The starting design was an antibody Fv modelled against an mRNA interferase.

Target sequence: MNEIFVRGNIYLANLNPSRGAEVGKVRPVLVIQSNKLNEINYSTVNILPLTTALMNDEFLRLRVVKRNKLSHDSDVLCTQFRALDIGKFTSSAIATLNADEMQQIEQKIEWILGFND

Starting design: VH: EVQLVESGGGLVQPGGSLRLSCAASGFTLGDYDMNWVRQAPGKGLEWVGEIEIAGDIITTHYAESVKGRFTISRDDSKNSLYLQMNSLKTEDTAVYYCARLVGIKTSGGHYYYYFDPWGQGTTVTVSS VL: DIVMTQTPLSLSVTPGQPASISCKSSQSVLEFGEFDLLNWVLQKPGQSPQRLIYEVSNRASGVPDRFSGSGSGTDFTLKISRVEAEDVGVYYCMQSLWPSTFGQGTKLEIK

This is the structural model for those sequences.
């Protein structure tokens, strides 16, 4: 994968262990880290995974309506922040969050991480 | 060598409960999406539900016909999947299979998904 | 839910002759713009289901090359170029999107 990752874009990634050619199901993930890290091709990328198991939760999730190649309405799981090895990414960008959506994600992360405590 | 074996089926009255087990061998159950599929006598296959695994994120999904009555769970220490069935109805009579969702990454970088393996099935009969 | 419609529901074939089974989905099974999550499953008499074809056209390990799958979008076909006695059973198309759904099944018999 020679993709330059962009903050606010959604990609497909493999979040489960692999055994040779046998892999778990790929999942959409939102790239959340600074584009300054993306520009240097750091070996990991900080992401938030998405789920189609929708739940109304104003504080811990953001609803993303299906768009582009994101085939289903999804929730961004804002508590599930993790660094993912770039070798786990399997696609180019499949969708993008707009500025308002990204601002909401940022506010939820700040609350979750206690930046306003 | 990968194998799934269901157990726990039996005869139960309407309104009763039953818990099915699915023991996995040859692979780590917690690394894959696992599914329950049932087949009523003389009928086709019907998806019942899944436990979806994305790293350490675990979610469950159910067919509308069983939502609120059935619960899927797993026990990683026993490498086993469970289906708790409550408030059983006569239309729940079926052979119940567990099945693993597997992806294959080809040399061209494409991903493909299918159910493999399927278990041998366990029979649930709901009648007075 | 995506409805999968198979035709025919029953098929009686002389050994050595071809067979063709159609599967139509009520909407596209194309996930993430890349994966046609359309599979074919065979249930032989008295046995549990077994995989046959994945992602439209790929034969599972051990499946003879007389089986072929094709299609795209909402229209899919399974073909058997020369039916053999061991091919008897019920063939299901299925889609692996959330939630997974199955066609009604096509019973293949030898006449």
């Amino acid at each position: 994968m020679n993709e330059i990752f962009v903050r606010g874009n959604i990609y497909l990634a493999n979040l489960n262990p692999s055994r040779g050619a046998e892999v778990g199901k790929v999942r959409p993930v939102l790239v959340i880290q600074s584009n300054k890290l993306n520009e240097i091709n750091y070996s990991t990328v900080n992401i938030l995974p998405l789920t189609t198991a929708l739940m109304n939760d104003e504080f811990l999730r953001l609803r993303v309506v299906k768009r582009n190649k994101l085939s289903h309405d999804s929730d961004v799981l804002c508590t599930q922040f993790r660094a993912l090895d770039i070798g786990k990414f399997t696609s180019s960008a499949i969708a993008t969050l707009n500025a308002d959506e990204m601002q909401q994600i940022e506010q939820k992360i700040e609350w979750i991480l206690g930046f306003n405590d | 060598e990968v194998q799934l074996v269901e157990s726990g089926g039996g005869l139960v009255q309407p309104g009763g409960s039953l818990r099915l087990s699915c023991a996995a061998s040859g692979f780590t159950l917690g690394d894959y999406d696992m599914n329950w599929v049932r087949q009523a006598p003389g009928k086709g296959l019907e998806w019942v539900g899944e436990i979806e695994i994305a790293g350490d994120i675990i979610t469950t999904h159910y067919a509308e016909s069983v939502k609120g009555r059935f619960t899927i769970s797993r026990d990683d220490s026993k490498n086993s999947l469970y289906l708790q069935m409550n408030s059983l109805k006569t239309e729940d009579t079926a052979v119940y299979y567990c099945a693993r969702l597997v992806g294959i990454k080809t040399s061209g970088g494409h991903y493909y998904y299918y159910f493999d393996p399927w278990g041998q099935g366990t029979t649930v009969t709901v009648s007075s | 839910d995506i409805v999968m419609t198979q035709t025919p529901l029953s098929l009686s074939v002389t050994p050595g002759q071809p067979a063709s089974i159609s599967c139509k989905s009520s909407q596209s099974v194309l996930e993430f713009g890349e994966f046609d999550l359309l599979n074919w499953v065979l249930q032989k008499p008295g046995q549990s289901p077994q995989r046959l074809i994945y992602e439209v056209s790929n034969r599972a390990s051990g499946v003879p090359d007389r089986f072929s799958g094709s299609g795209s979008g909402t229209d899919f076909t399974l073909k058997i170029s020369r039916v053999e006695a061991e091919d008897v059973g019920v063939y299901y198309c299925m889609q692996s999107l959330w939630p997974s759904t199955f066609g009604q099944g096509t019973k293949l018999e030898i006449k």

The structures and binding effects described here were computed and would need confirming by experiment. Residues are numbered sequentially along each chain.

The heavy chain sat along the target's loop from N16 to V26 and the strand that follows it. Heavy-chain D33 and E52 formed salt bridges with target R27, and heavy-chain D56 formed one with target R82. The CDR-H2 backbone hydrogen-bonded to target N16. In CDR-H3, R100 paired with target E22, while the backbone bonded to target A21 and V23. Light-chain E31 hydrogen-bonded to target H72, and light-chain F32 rested on a hydrophobic patch of target L12, P28 and I94.

## Round 1: heavy-chain K105F

Under heavy-chain K105F, predicted binding was worse than for the starting design, which remained the baseline. This CDR-H3 lysine had shared a backbone hydrogen bond with target A21. Phenylalanine could in principle do the same, but the variant could not be placed reliably, so the contacts left the loss unexplained.

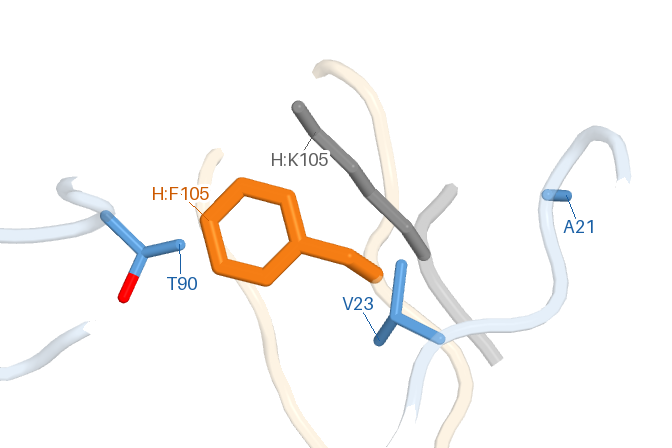
Heavy-chain K105F near target A21, V23 and T90, with the old side chain gray, the new one orange and target residues blue. Throughout, dashed lines are the polar contacts of just the one model drawn; the text goes by what most predictions agree on, which may be fewer bonds.

## Round 2: light-chain E31S+G33S

With light-chain E31S+G33S in place, the binder was predicted to bind far more loosely, and the pair was dropped. In CDR-L1, E31 had bonded to target H72, and G33 had grazed target K69 and S71. The variant's placement was uncertain. Serine may have been too short to replace the glutamate, or the loop may have needed glycine's flexibility.

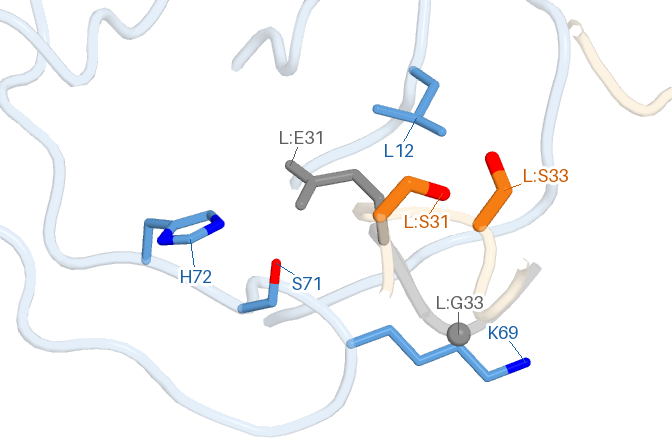
Light-chain E31S+G33S with target L12, K69, S71 and H72.

## Round 3: heavy-chain I53V

Heavy-chain I53V was expected to strengthen binding and became the baseline. This CDR-H2 position bonded to target N16 through its backbone both before and after. Valine keeps isoleucine's branched shape with one carbon fewer and may have fitted more easily, though the unchanged contact did not explain the gain.

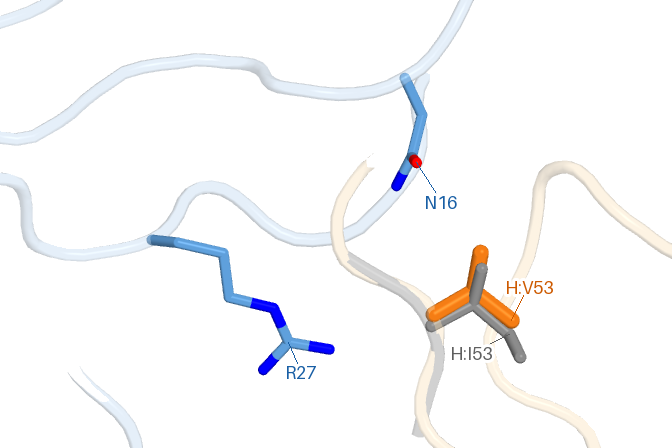
Heavy-chain I53V beside target N16 and R27.

## Round 4: heavy-chain D56Q + light-chain E34Y

For heavy-chain D56Q + light-chain E34Y, computed binding strength shrank, and neither was kept. Neutral glutamine gave up the salt bridge to target R82, while the tyrosine only brushed target K69 from a position that had made no steady contact. Heavy-chain I104 and K105 also lost their contacts with target E22 and A21, so the salt bridge was not the only possible cause.

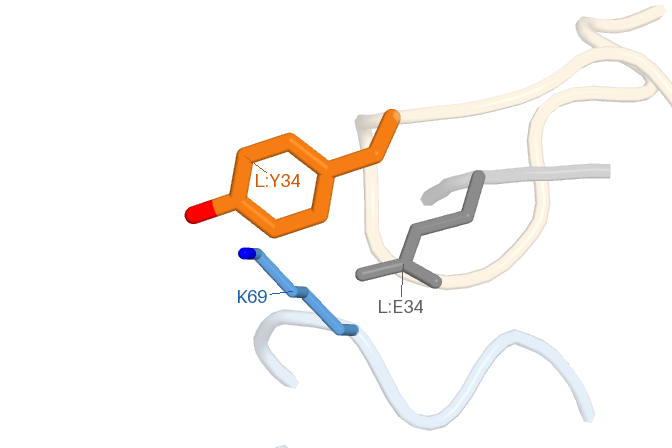
Light-chain E34Y beside target K69.

## Round 5: heavy-chain A54D+Y111I

Modelled binding after heavy-chain A54D+Y111I fell far below the baseline, which stayed in place. A54 had packed against target R27, and Y111 against target V23, V26 and T90. No dependable arrangement emerged for the variant. Aspartate may have crowded a site where the binder already had acidic residues, but its effect could not be separated from the isoleucine's.

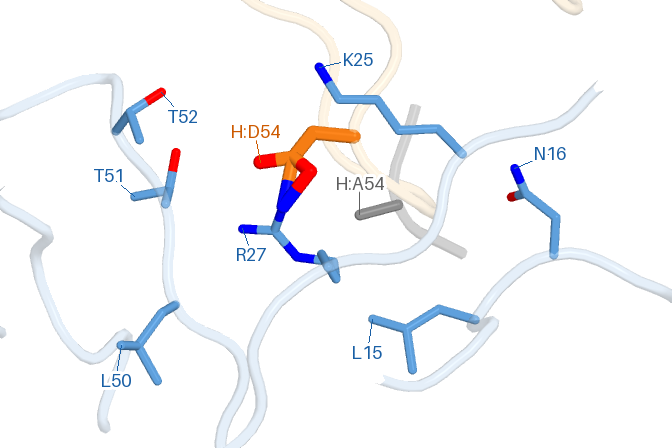
Heavy-chain A54D among target residues including N16, K25, R27 and T52.

## Round 6: heavy-chain Y111M

Under heavy-chain Y111M, predicted binding was essentially unaffected, and the baseline kept its tyrosine. Methionine held the contact with target V23 but not those with V26 and T90, while light-chain F32 picked up target L70. This suggested that the aromatic ring was dispensable here.

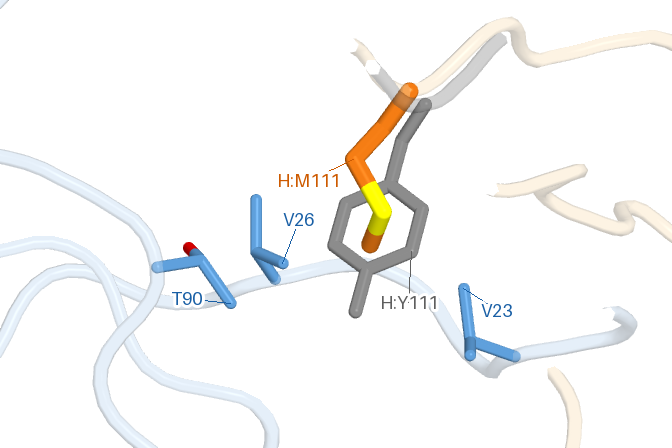
Heavy-chain Y111M with target V23, V26 and T90.

## Round 7: heavy-chain G55V+L101D

Once heavy-chain G55V+L101D was introduced, the modelled binder held the target far more loosely, and the pair was set aside. Valine kept the backbone bond to target N16 and added packing on L15 and R82, but neighbouring heavy-chain A54 came off target R27. In CDR-H3, L101 had lain against target K25, which aspartate hardly reached. The opposite charge produced no salt bridge, perhaps because this position meets the lysine's hydrocarbon stem.

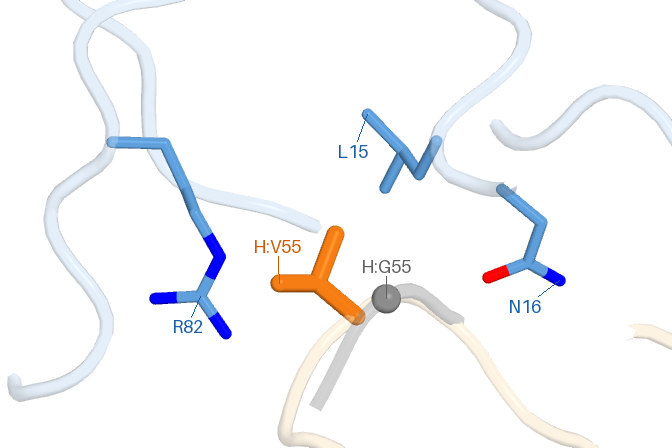
Heavy-chain G55V with target L15, N16 and R82.

## Round 8: heavy-chain Y111V + light-chain S96I

Heavy-chain Y111V + light-chain S96I was predicted to strengthen binding, and both joined the baseline. Valine retained only target V23 of the tyrosine's partners, while light-chain F35 gained packing on target V26. In CDR-L3, isoleucine lost serine's faint contact with target K25. A compact hydrophobic residue appeared sufficient at heavy-chain 111, but neither substitution could be credited alone.

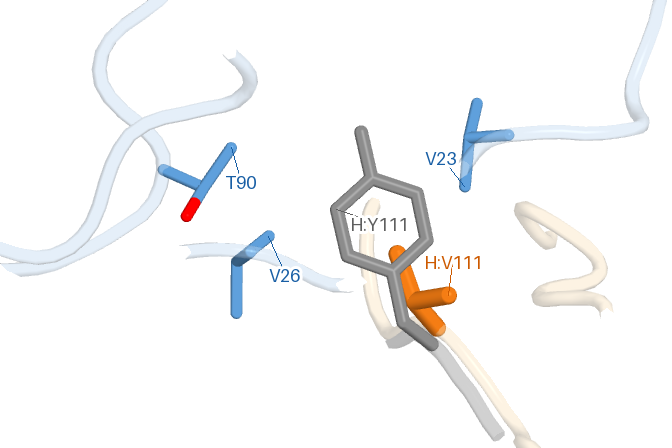
Heavy-chain Y111V with target V23, V26 and T90.

## Round 9: light-chain L97R

Modelled binding after light-chain L97R moved neither clearly up nor down, so the baseline stood. This CDR-L3 leucine had made no lasting target contact. Arginine reached the backbone of target S71 with a hydrogen bond, and both bonded to and packed against H72. The cost of taking a charged group out of water may have cancelled these gains.

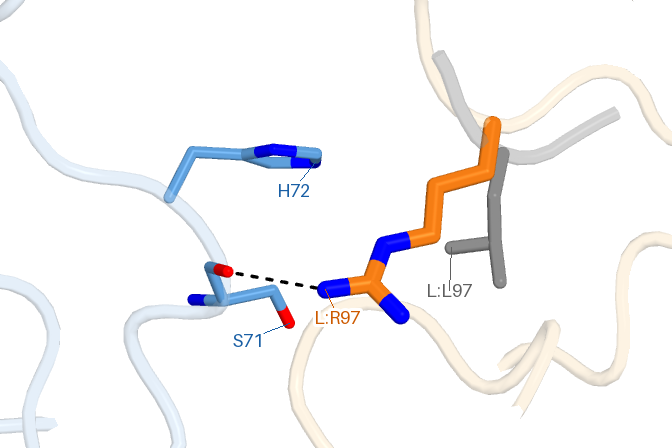
Light-chain L97R beside target S71 and H72.

## Round 10: heavy-chain D33L+V53H

Under heavy-chain D33L+V53H, predicted binding was far worse, and neither was retained. Leucine removed the CDR-H1 salt bridge to target R27 and merely skimmed K25. Histidine kept the backbone bond to target N16 but lost one that valine made to R27 in this baseline. Heavy-chain G55 also let go of target N16. Together, the substitutions probably disrupted the polar network around the target arginine.

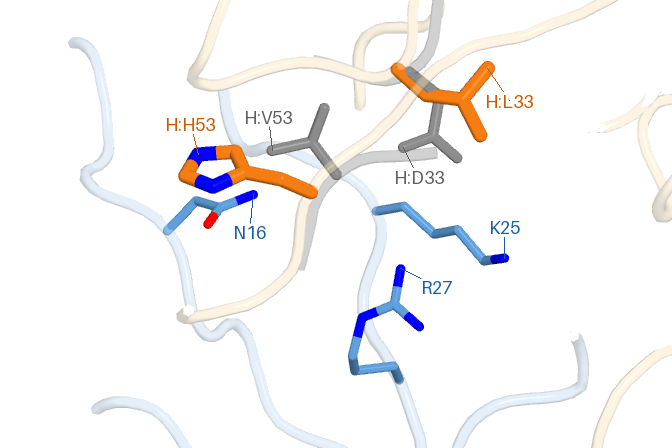
Heavy-chain D33L+V53H with target N16, K25 and R27.

## Round 11: heavy-chain G55F+L101P

With heavy-chain G55F+L101P, the binder was computed to bind more loosely, and the baseline was unchanged. Phenylalanine kept the bond to target N16 and packed against L15, I47, R82 and L84, but proline lost target K25. Heavy-chain Y32 came away from target V23 and G24, heavy-chain I57 left target P49, and heavy-chain D116 sat close to the like-charged target E22. These disturbances apparently outweighed any benefit from the added packing.

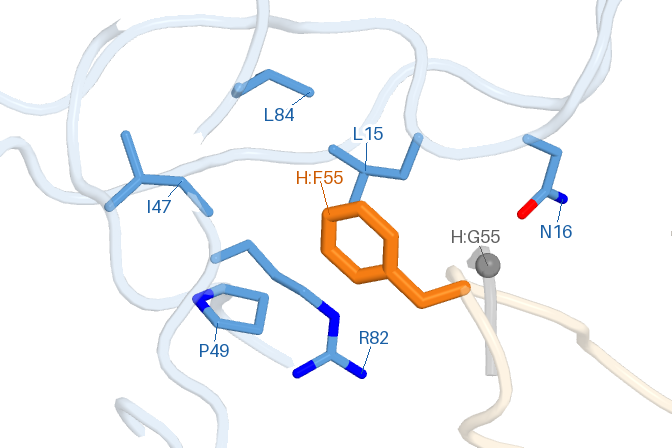
Heavy-chain G55F with target L15, N16, I47, P49, R82 and L84.

## Round 12: light-chain L37R+L97R

For light-chain L37R+L97R, predicted binding strength grew, and the pair entered the baseline. R97 again bonded to the backbone of target S71 and lay against H72. Heavy-chain V111 gained target V26 as light-chain F35 lost it, and heavy-chain I104 left target E22. Since L97R alone had been neutral, the gain depended on L37R, by itself or in combination. Neither leucine nor arginine at that CDR-L1 position touched the target steadily, so its effect was probably indirect.

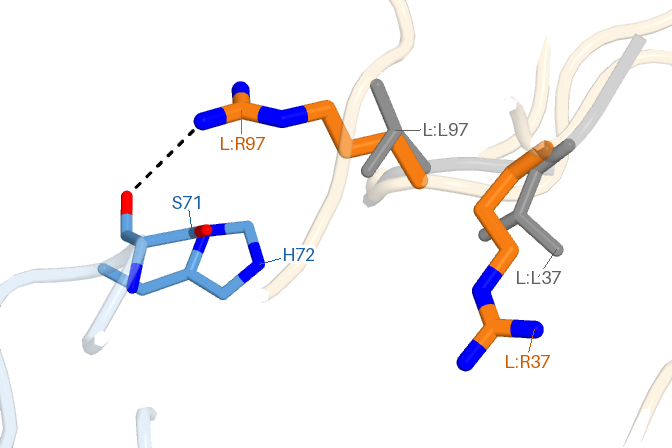
Light-chain L37R+L97R with target S71 and H72.

## Round 13: heavy-chain G103S + light-chain F32Y

Modelled binding moved downward after heavy-chain G103S + light-chain F32Y, and both were discarded. Serine kept the backbone bond to target V23 and packed on V23 and G24. Heavy-chain Y32 lost those same residues and bonded to target E22, while heavy-chain I104 and K105 gained packing on that loop. The light-chain tyrosine kept phenylalanine's contacts and added target V26 and H72. The contacts did not clearly explain the decline, though crowding by serine or burial of the tyrosine hydroxyl was possible.

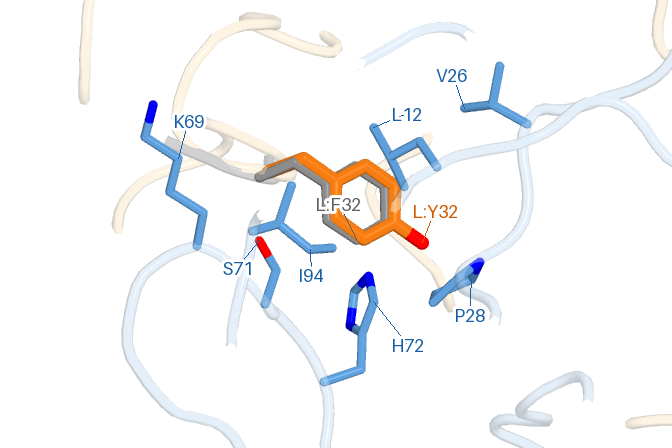
Light-chain F32Y among target residues including L12, V26, P28, H72 and I94.

## Round 14: heavy-chain D33I + light-chain F35Y

Heavy-chain D33I + light-chain F35Y was expected to weaken binding and was not carried forward. Isoleucine traded the salt bridge with target R27 for packing on K25, and tyrosine lost a marginal contact with target L12. The backbone bonds from heavy-chain V53 to target N16 and R27, and from heavy-chain G55 to N16, also disappeared. As in round 10, removing the aspartate coincided with lost CDR-H2 bonds, suggesting that it helped hold this region in register.

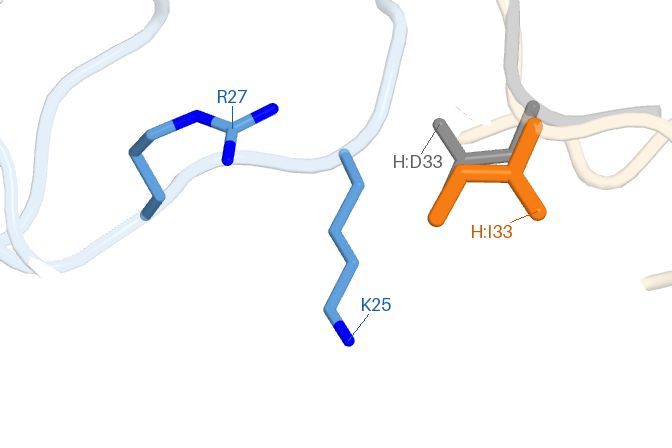
Heavy-chain D33I beside target K25 and R27.

## Round 15: heavy-chain D56G + light-chain P99H

Under heavy-chain D56G + light-chain P99H, predicted binding was better, and the variant became the baseline. By then D56 only grazed target R82, so there was no steady salt bridge to lose. Glycine lightly touched target N16, and the backbone of adjacent heavy-chain G55 gained a bond to target R82, although heavy-chain I57 lost target P49. Light-chain 99 had no stable target contact in either form, but the backbone of nearby R97 gained a bond to target H72. Either substitution may have helped by letting its loop settle differently.

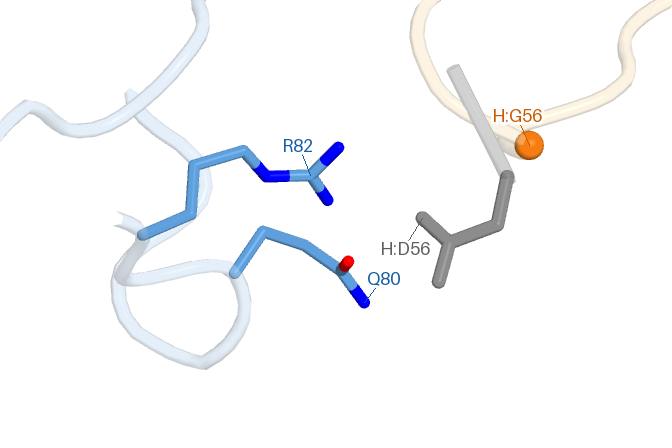
Heavy-chain D56G with target Q80 and R82.

## The resulting design and the target's preferences

The round 15 design ranked best, with predicted binding far better than the start and a confidently modelled interface. It carried heavy-chain I53V+D56G+Y111V and light-chain L37R+S96I+L97R+P99H.

Final design: VH: EVQLVESGGGLVQPGGSLRLSCAASGFTLGDYDMNWVRQAPGKGLEWVGEIEVAGGIITTHYAESVKGRFTISRDDSKNSLYLQMNSLKTEDTAVYYCARLVGIKTSGGHVYYYFDPWGQGTTVTVSS VL: DIVMTQTPLSLSVTPGQPASISCKSSQSVLEFGEFDRLNWVLQKPGQSPQRLIYEVSNRASGVPDRFSGSGSGTDFTLKISRVEAEDVGVYYCMQIRWHSTFGQGTKLEIK

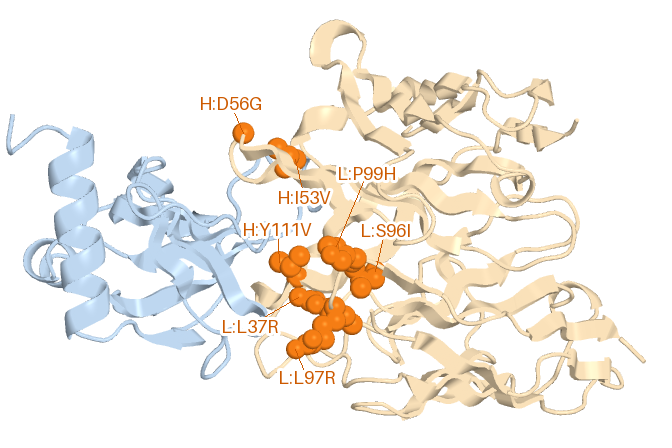
The final complex, with the target pale blue, the binder pale orange and side chains that differ from the start as orange spheres.

The predictions favored a polar core, with acidic heavy-chain 33 and 52 facing target R27 and heavy-chain R100 facing target E22. Small residues supplied the surrounding backbone bonds: heavy-chain V53 and G55 to target N16, R27 and R82, and heavy-chain G103 to target V23.

For packing, they favored leucine at heavy-chain 101 and tyrosine at 113 against target K25, with valine sufficient at heavy-chain 111 against target V23, V26 and T90. Light-chain F32 covered the patch of target L12, P28 and I94, while light-chain E31, R97 and W98 gathered around target H72.

The predictions disfavored variants with a hydrophobic residue at heavy-chain 33, added bulk at heavy-chain 53 to 55 or 103, aspartate or proline at heavy-chain 101, or replacements at light-chain 31 to 33. Those warnings all came from paired substitutions, whereas heavy-chain K105F was unfavorable alone. Extra packing was generally a poor trade when it displaced existing contacts along the target's stretch from N16 to R27.